A nanobody against a Dabb family protein from Actinomycetospora

The binder covers a surface of this Dabb family protein where a helix, two strands and neighbouring loops meet, mixing hydrophobic side chains with arginines and exposed backbone. All structures and effects on binding described here are computed, not measured.

Target sequence: MSVTHVVTFTWVEGTTPETVENIRARLQGWIDRGEGLDGLTAWHGGSDLGLAAGNAAFGVSATCVDRAAYVRYRDHPEHRAIISEHIAPHIATRSAVQFEHAS

Starting nanobody sequence: QVQLQESGGGLVQAGGSLRLSCAASGSISSNDRMGWYRQAPGKQRELVAHSIDDLFTNYADSVKGRFTISRDNAKNTVYLQMNSLKPEDTAVYYCNALVLLRGNKVEEYWGQGTQVTVSS

A model of the two together, with the target as the first chain:
Amino acid sequence: MSVTHVVTFTWVEGTTPETVENIRARLQGWIDRGEGLDGLTAWHGGSDLGLAAGNAAFGVSATCVDRAAYVRYRDHPEHRAIISEHIAPHIATRSAVQFEHAS
Amino acid sequence: QVQLQESGGGLVQAGGSLRLSCAASGSISSNDRMGWYRQAPGKQRELVAHSIDDLFTNYADSVKGRFTISRDNAKNTVYLQMNSLKPEDTAVYYCNALVLLRGNKVEEYWGQGTQVTVSS
């Protein structure tokens, strides 16, 4: 059973579009290099499009072949570094879910 | 509505340690940000540290390596372990929370503060 992780963020007041784009680009660059991410089969991240009121500000979706692949993605050293150095200073809240599904 | 109650402040000698606690009550979850700010007399309130769980943690440069924020989500309590205290750490320490409300609105809450005094 595949595992998909979905997370959304809200940003603190004063967070600039440039800061958010830097975060997105760092995450994408890490994913594109792909080292240590065996079993990650899809990844998408970006800012909310404003298509509905009350949406979160930013989202990430990651699909993995199993739970072990998700744990490798979650605990990856570069993932944790991006979180601590670039996301944590600007985040207000987050919400996340992981669910199983067929491939 | 969220209420924040700090404890653990006091007088300590330079080089000593102190542990602050902040208990949150009301509609708060492990996904909400909690943290600590401080204000010395005549100065602006400044960030000390904040966290959403163990992964989303941020520290002011002046306290990195000396202070550690931690969180017990079962008790809705955030802690600040302060080691290697210096006289310049003397301030009122305020607990802070950013809470997600309906419609993805974020509300900010503050405690009343606890005094920390570091003597030489």

Numbering is sequential along each chain, not an antibody scheme. At the start, the binder's CDR1 hydrogen-bonds to the backbone of target Ile91 and Arg94. CDR2 lies against target Phe9 and the stretch from Ile83 to Arg94, while CDR3 covers target Ala92, Thr93 and the loop from Gly54 to Ala56. Each variant is made from, and compared with, the parent sequence, meaning the best design so far.

R33I/L55D/N58Y changes CDR1 and CDR2. Binder Arg33 hydrogen-bonds to the backbone of target Ile91, Leu55 grazes target Arg80 and Ile83, and Asn58 rests on target Ala88 and Pro89. This variant is predicted to bind the target far worse. It has no reliable pose, so contacts cannot explain the drop, though losing the arginine's hydrogen bond may contribute.

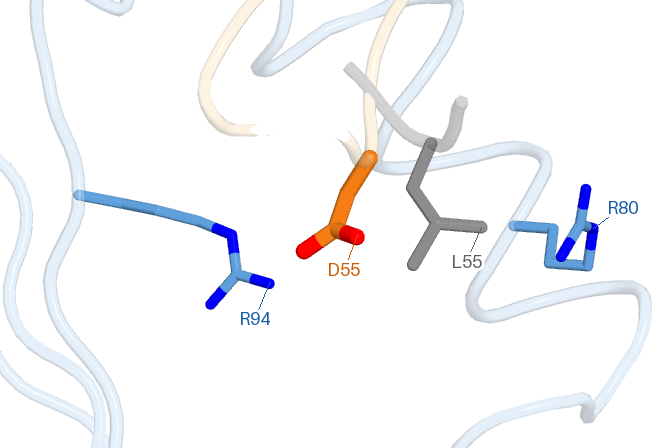
L55D near target Arg80 and Arg94, with the variant laid onto the earlier pose; old side chains are gray, new ones orange and target residues blue. Each close-up shows one of several predicted models, with close polar atoms joined by dashes; a bond that most other predictions lack is treated as absent in the text.

L55V/L100I/N104D pairs another swap of the lightly engaged Leu55 with two in CDR3. There, binder Leu100 sits against target Thr93, and Asn104 lies along target Gly54 to Ala56, hydrogen-bonding to the Gly54 backbone. The combination is unfavorable for predicted binding. Val55 meets target Ile83, Ile100 adds target Thr10, and binder Gly103 gains hydrogen bonds to target Thr10 and Gly54. Asp104, however, trades the asparagine's contacts for a backbone bond to target Asn55, which may offset those gains.

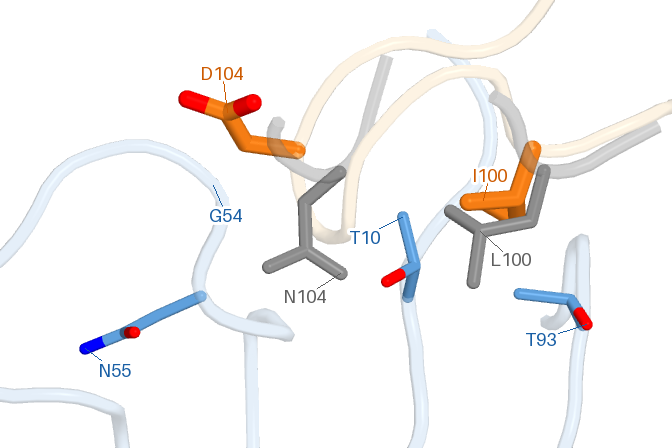
N104D and L100I by target Thr10, Gly54, Asn55 and Thr93, with the old binder laid onto the new pose.

L55M/F56Y/T57I falls within CDR2. Binder Phe56 nestles among target Phe9, Ile83, Ile87, Ile91 and Arg94, while Leu55 skims target Arg80 and Ile83, and Thr57 skims target Ser84 and Ala88. The result is a tighter predicted binder and becomes the parent sequence. Tyr56 keeps the ring's contacts and adds a hydrogen bond to target Arg94, Met55 lies against target Arg74 and Arg80, and Ile57 stays peripheral. The new hydroxyl and methionine's flexible reach are both plausible contributors, but neither is isolated.

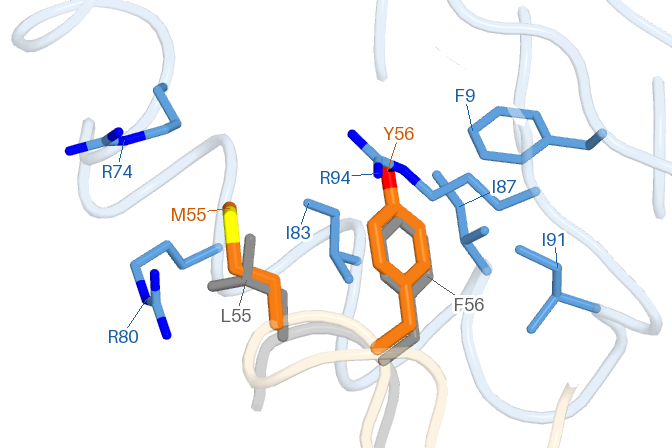
F56Y and L55M among target Phe9, Arg74, Arg80, Ile83, Ile87, Ile91 and Arg94.

L100I alone alters the CDR3 leucine resting on target Thr93. With it in place, the binder is expected to underperform the parent sequence. Ile100 still touches that threonine, so the contacts offer no explanation. Branching closer to the backbone may suit this loop less well.

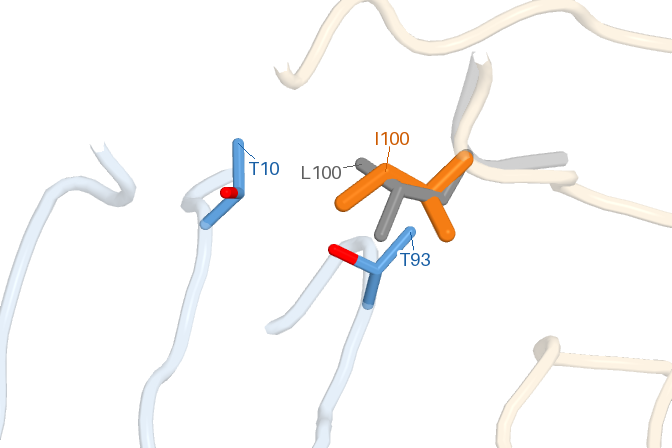
L100I beside target Thr10 and Thr93.

L100I/G103T/N104S changes binder Leu100 on target Thr93, Gly103 at the edge of target Gly54, and Asn104 along the target's Gly54 loop. Put simply, the model has this binder sticking less tightly. Ser104 keeps the hydrogen bond but loses target Asn55 and Ala56, and Thr103 finds no lasting partner. Ile100 adds target Thr10, and binder Asn31 regains a starting contact with target Ser95. Because L100I is unfavorable alone, the shorter serine cannot be singled out.

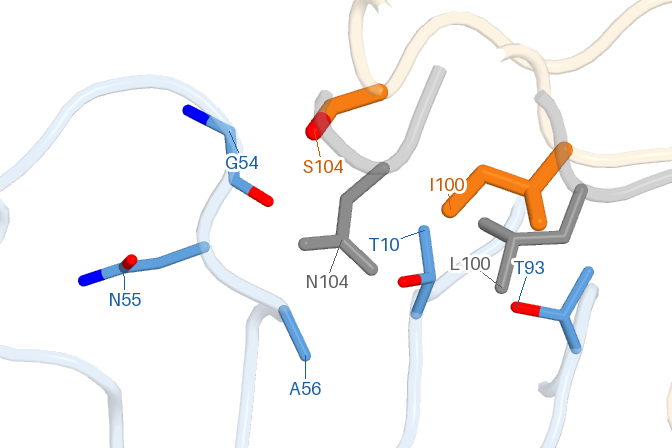
N104S and L100I with target Thr10, Gly54, Asn55, Ala56 and Thr93.

N58A trims the binder asparagine lying over target Ala88 and Pro89. The variant is predicted to bind about as well, and the parent sequence is retained. Ala58 touches only the target alanine, suggesting that the amide and its proline contact contribute little.

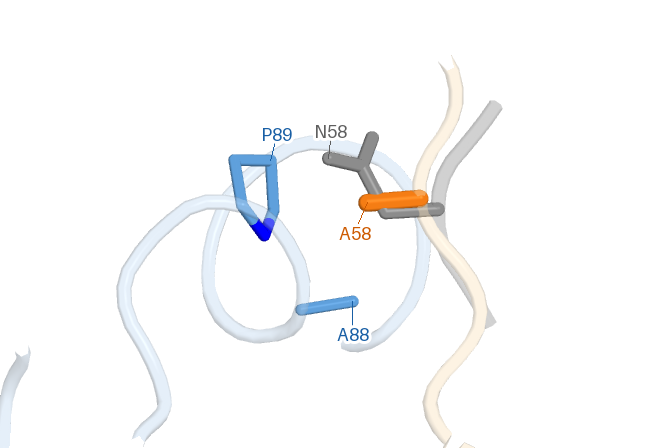
N58A beside target Ala88 and Pro89.

N31S/D53E/N104L spans all three CDRs. Binder Asn31 leans on target Arg94 and bonds to it backbone to backbone, Asp53 forms a salt bridge with the same arginine, and Asn104 holds the target's Gly54 loop. The set is computed to be unfavorable for binding. Glu53 preserves the bridge and binder Met55 adds target Ile83, but Ser31 hardly reaches the arginine, and Leu104 covers the loop without bonding to it. The lost hydrogen bonds are a likely cost.

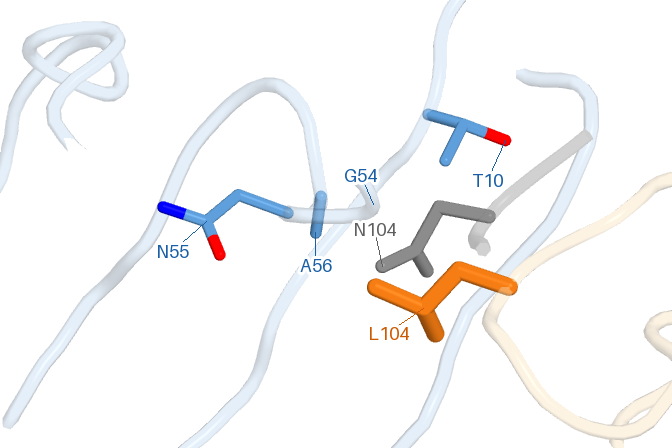
N104L against target Thr10, Gly54, Asn55 and Ala56.

D53Y/N58F/G103N replaces the aspartate bridging to target Arg94, the asparagine over target Ala88 and Pro89, and the glycine near target Gly54. The resulting binder is modelled as looser than the parent sequence. Tyr53 only brushes the arginine, while Phe58 and Asn103 keep their predecessors' contacts. Binder Asn31 and His50 gain hydrogen bonds to target Arg94 and the Ala88 backbone, respectively. Putting a bulky ring in place of the salt bridge may outweigh these additions.

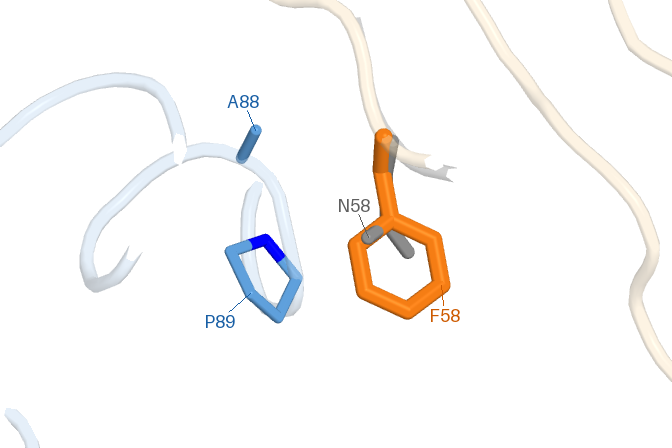
N58F beside target Ala88 and Pro89.

N31G/Y56W/G103N alters binder Asn31 and Tyr56, both hydrogen-bonded to target Arg94, along with Gly103 near target Gly54. With these swaps, the binder underperforms the parent sequence in the prediction. Gly31 keeps the backbone bond but loses the packing, Trp56 keeps the packing but loses the hydrogen bond, and Asn103 makes no consistent contact. A weaker hold on the arginine is a reasonable inference.

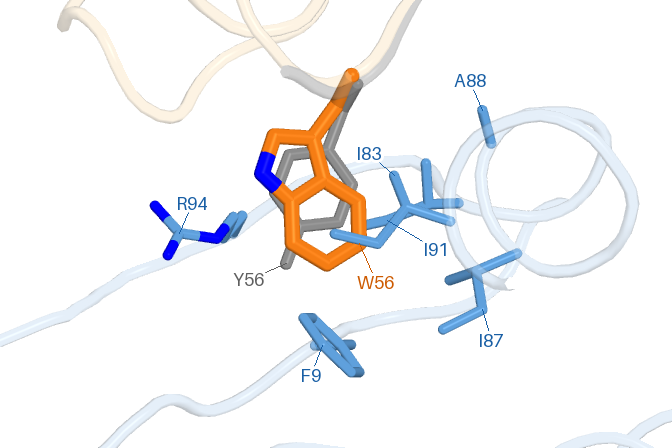
Y56W among target Phe9, Ile83, Ile87, Ala88, Ile91 and Arg94.

Y56W by itself enlarges the ring that occupies the target's hydrophobic patch and bonds to its Arg94. This is predicted to make the binder stick much less tightly. Trp56 has the same neighbours but no bond to the arginine, although binder Asn104 gains one to the backbone of target Asn55. Extra bulk and the missing hydroxyl may both matter. The contacts do not explain why the penalty is milder alongside N31G/G103N.

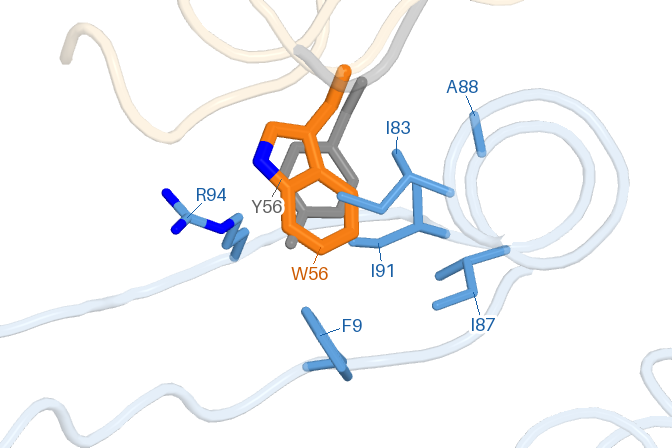
Y56W alone, with target Phe9, Ile83, Ile87, Ala88, Ile91 and Arg94.

D53Q removes the charge from the binder's salt bridge to target Arg94. The variant is expected to bind about as well, and is not carried forward. Gln53 hydrogen-bonds to the arginine instead, which suggests that a neutral polar partner can suffice.

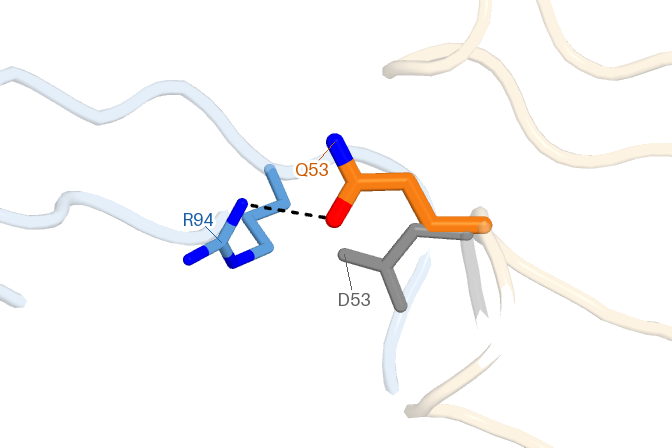
D53Q beside target Arg94.

Y56N/V99L/N104L changes binder Tyr56 in the hydrophobic patch, Val99 in marginal contact with target Thr93, and Asn104 on the target's Gly54 loop. The combination is strongly unfavorable for predicted binding. The model cannot place this binder with confidence. Losing the aromatic ring is a plausible cause, since asparagine offers little nonpolar surface, but the other swaps may share responsibility.

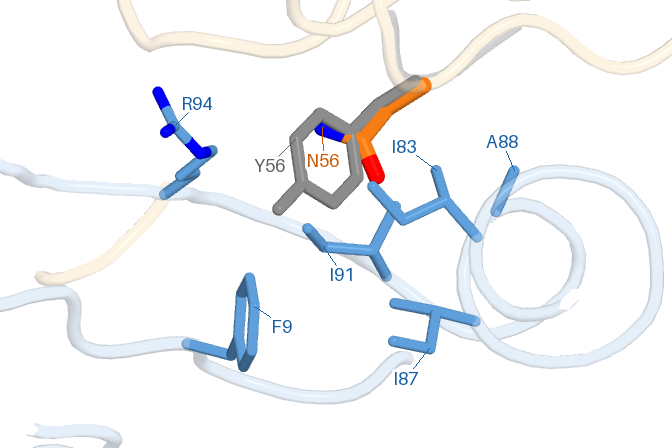
Y56N among target Phe9, Ile83, Ile87, Ile91 and Arg94, with the variant laid onto the earlier pose.

R33I/M55D/Y56F replaces the binder's hydrogen-bonding partners for target Ile91 and Arg94 at positions 33 and 56, plus the methionine against target Arg74 and Arg80. The result is a far looser predicted binder, with no dependable pose. Phe56 is compatible with the starting interface, so suspicion falls on R33I and Asp55, both shared with R33I/L55D/N58Y. Their effects cannot be separated.

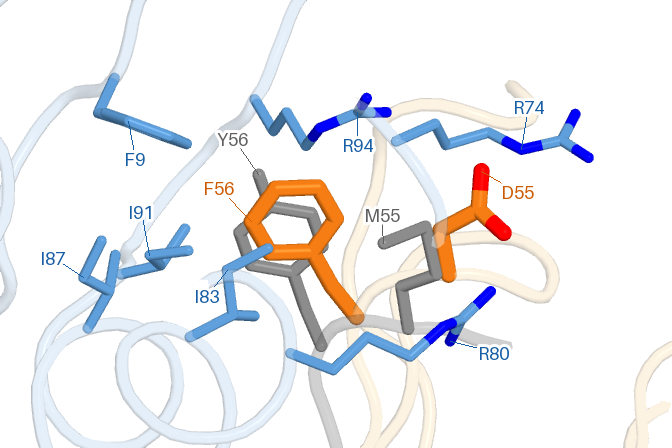
Y56F and M55D with target Phe9, Arg74, Arg80, Ile83, Ile87, Ile91 and Arg94.

Y56L puts an aliphatic side chain where tyrosine meets target Phe9, the three isoleucines and Arg94. With it in place, the binder is computed to underperform the parent sequence. Leu56 adds target Ala88 but loses target Phe9 and the hydrogen bond to the arginine. Hydrophobicity alone seems insufficient without tyrosine's reach and polar tip.

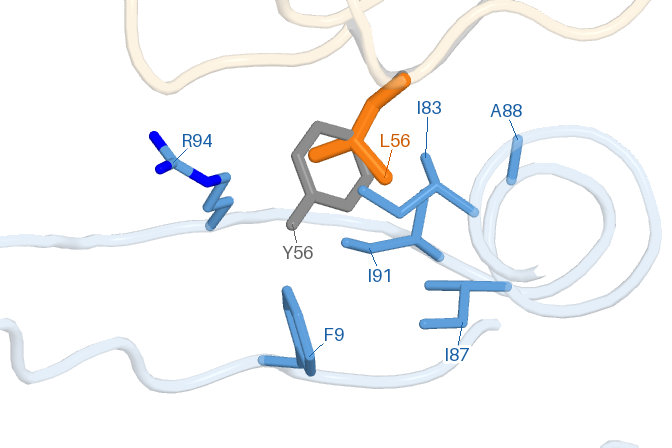
Y56L among target Phe9, Ile83, Ile87, Ala88, Ile91 and Arg94.

L100H exchanges the CDR3 leucine on target Thr93 for histidine. In the model, this makes the binder stick more tightly, and the variant becomes the parent sequence. His100 stays against the threonine, and binder Asn104 now also touches target Thr10. A flat, polar ring may suit these threonines better than leucine does, though no new hydrogen bond appears.

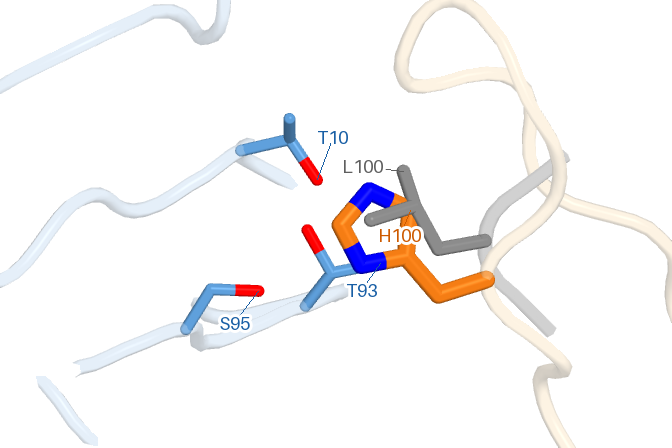
L100H beside target Thr10, Thr93 and Ser95.

D54Q/I57H/H100D changes binder Asp54, which has no stable target contact, Ile57 at the fringe of target Ser84 and Ala88, and His100 on target Thr93. The variant is predicted to bind far worse. The swapped positions keep their contact patterns and binder Asn31 picks up target Arg94 and Ser95, but binder Asn104 loses target Ala56 and its bond to target Gly54. A negative charge at position 100 may unsettle CDR3, although that swap is not tested alone.

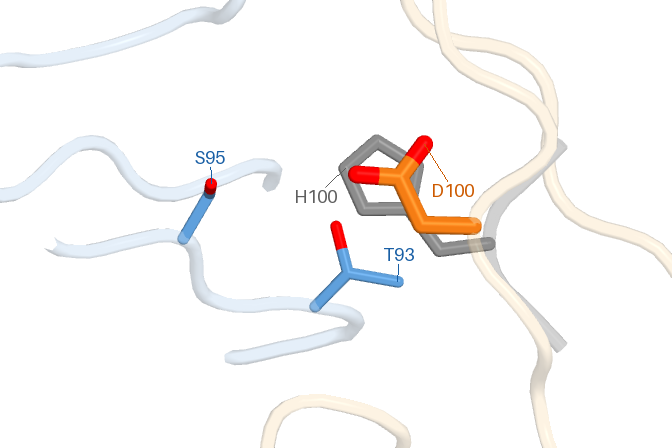
H100D beside target Thr93 and Ser95.

The best design overall carries L55M/F56Y/T57I/L100H. It is predicted to bind far better than the starting nanobody, with a confidently modelled interface.

Final sequence: QVQLQESGGGLVQAGGSLRLSCAASGSISSNDRMGWYRQAPGKQRELVAHSIDDMYINYADSVKGRFTISRDNAKNTVYLQMNSLKPEDTAVYYCNALVHLRGNKVEEYWGQGTQVTVSS

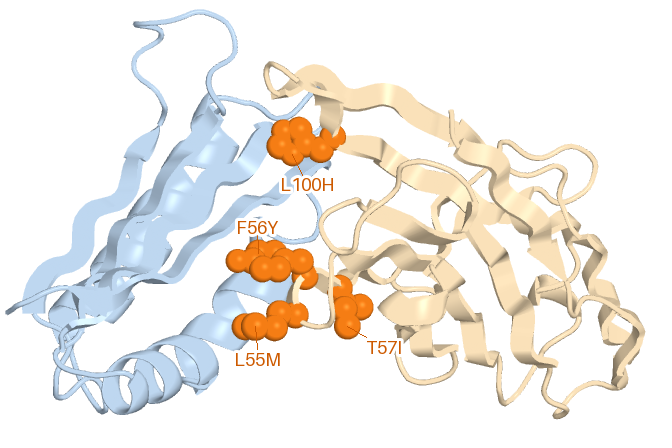
The final complex, with the target pale blue, the binder pale orange and the L55M/F56Y/T57I/L100H side chains as orange spheres.

The predictions favor a binder anchored through CDR2, with Tyr56 covering target Phe9, Ile83, Ile87 and Ile91 while hydrogen-bonding to target Arg94. That arginine also takes a polar partner at binder position 53, where aspartate and glutamine serve about equally. Binder Met55 reaches target Arg80, though its separate value is unknown, and position 58 tolerates alanine. In CDR3, the predictions favor histidine at 100 against target Thr93, and an Asn104 that both covers the target's Gly54 loop and bonds to its backbone. Binder Ile52 and Leu98 supply further packing but are never varied.

The clearest things to avoid are tryptophan or leucine at binder position 56 and isoleucine at 100, each of which lowers predicted binding alone. Evidence from combined swaps also cautions, less firmly, against replacing binder Asn31, Arg33, Gly103 or Asn104, and against tyrosine at 53, asparagine at 56, or aspartate at 55 or 100.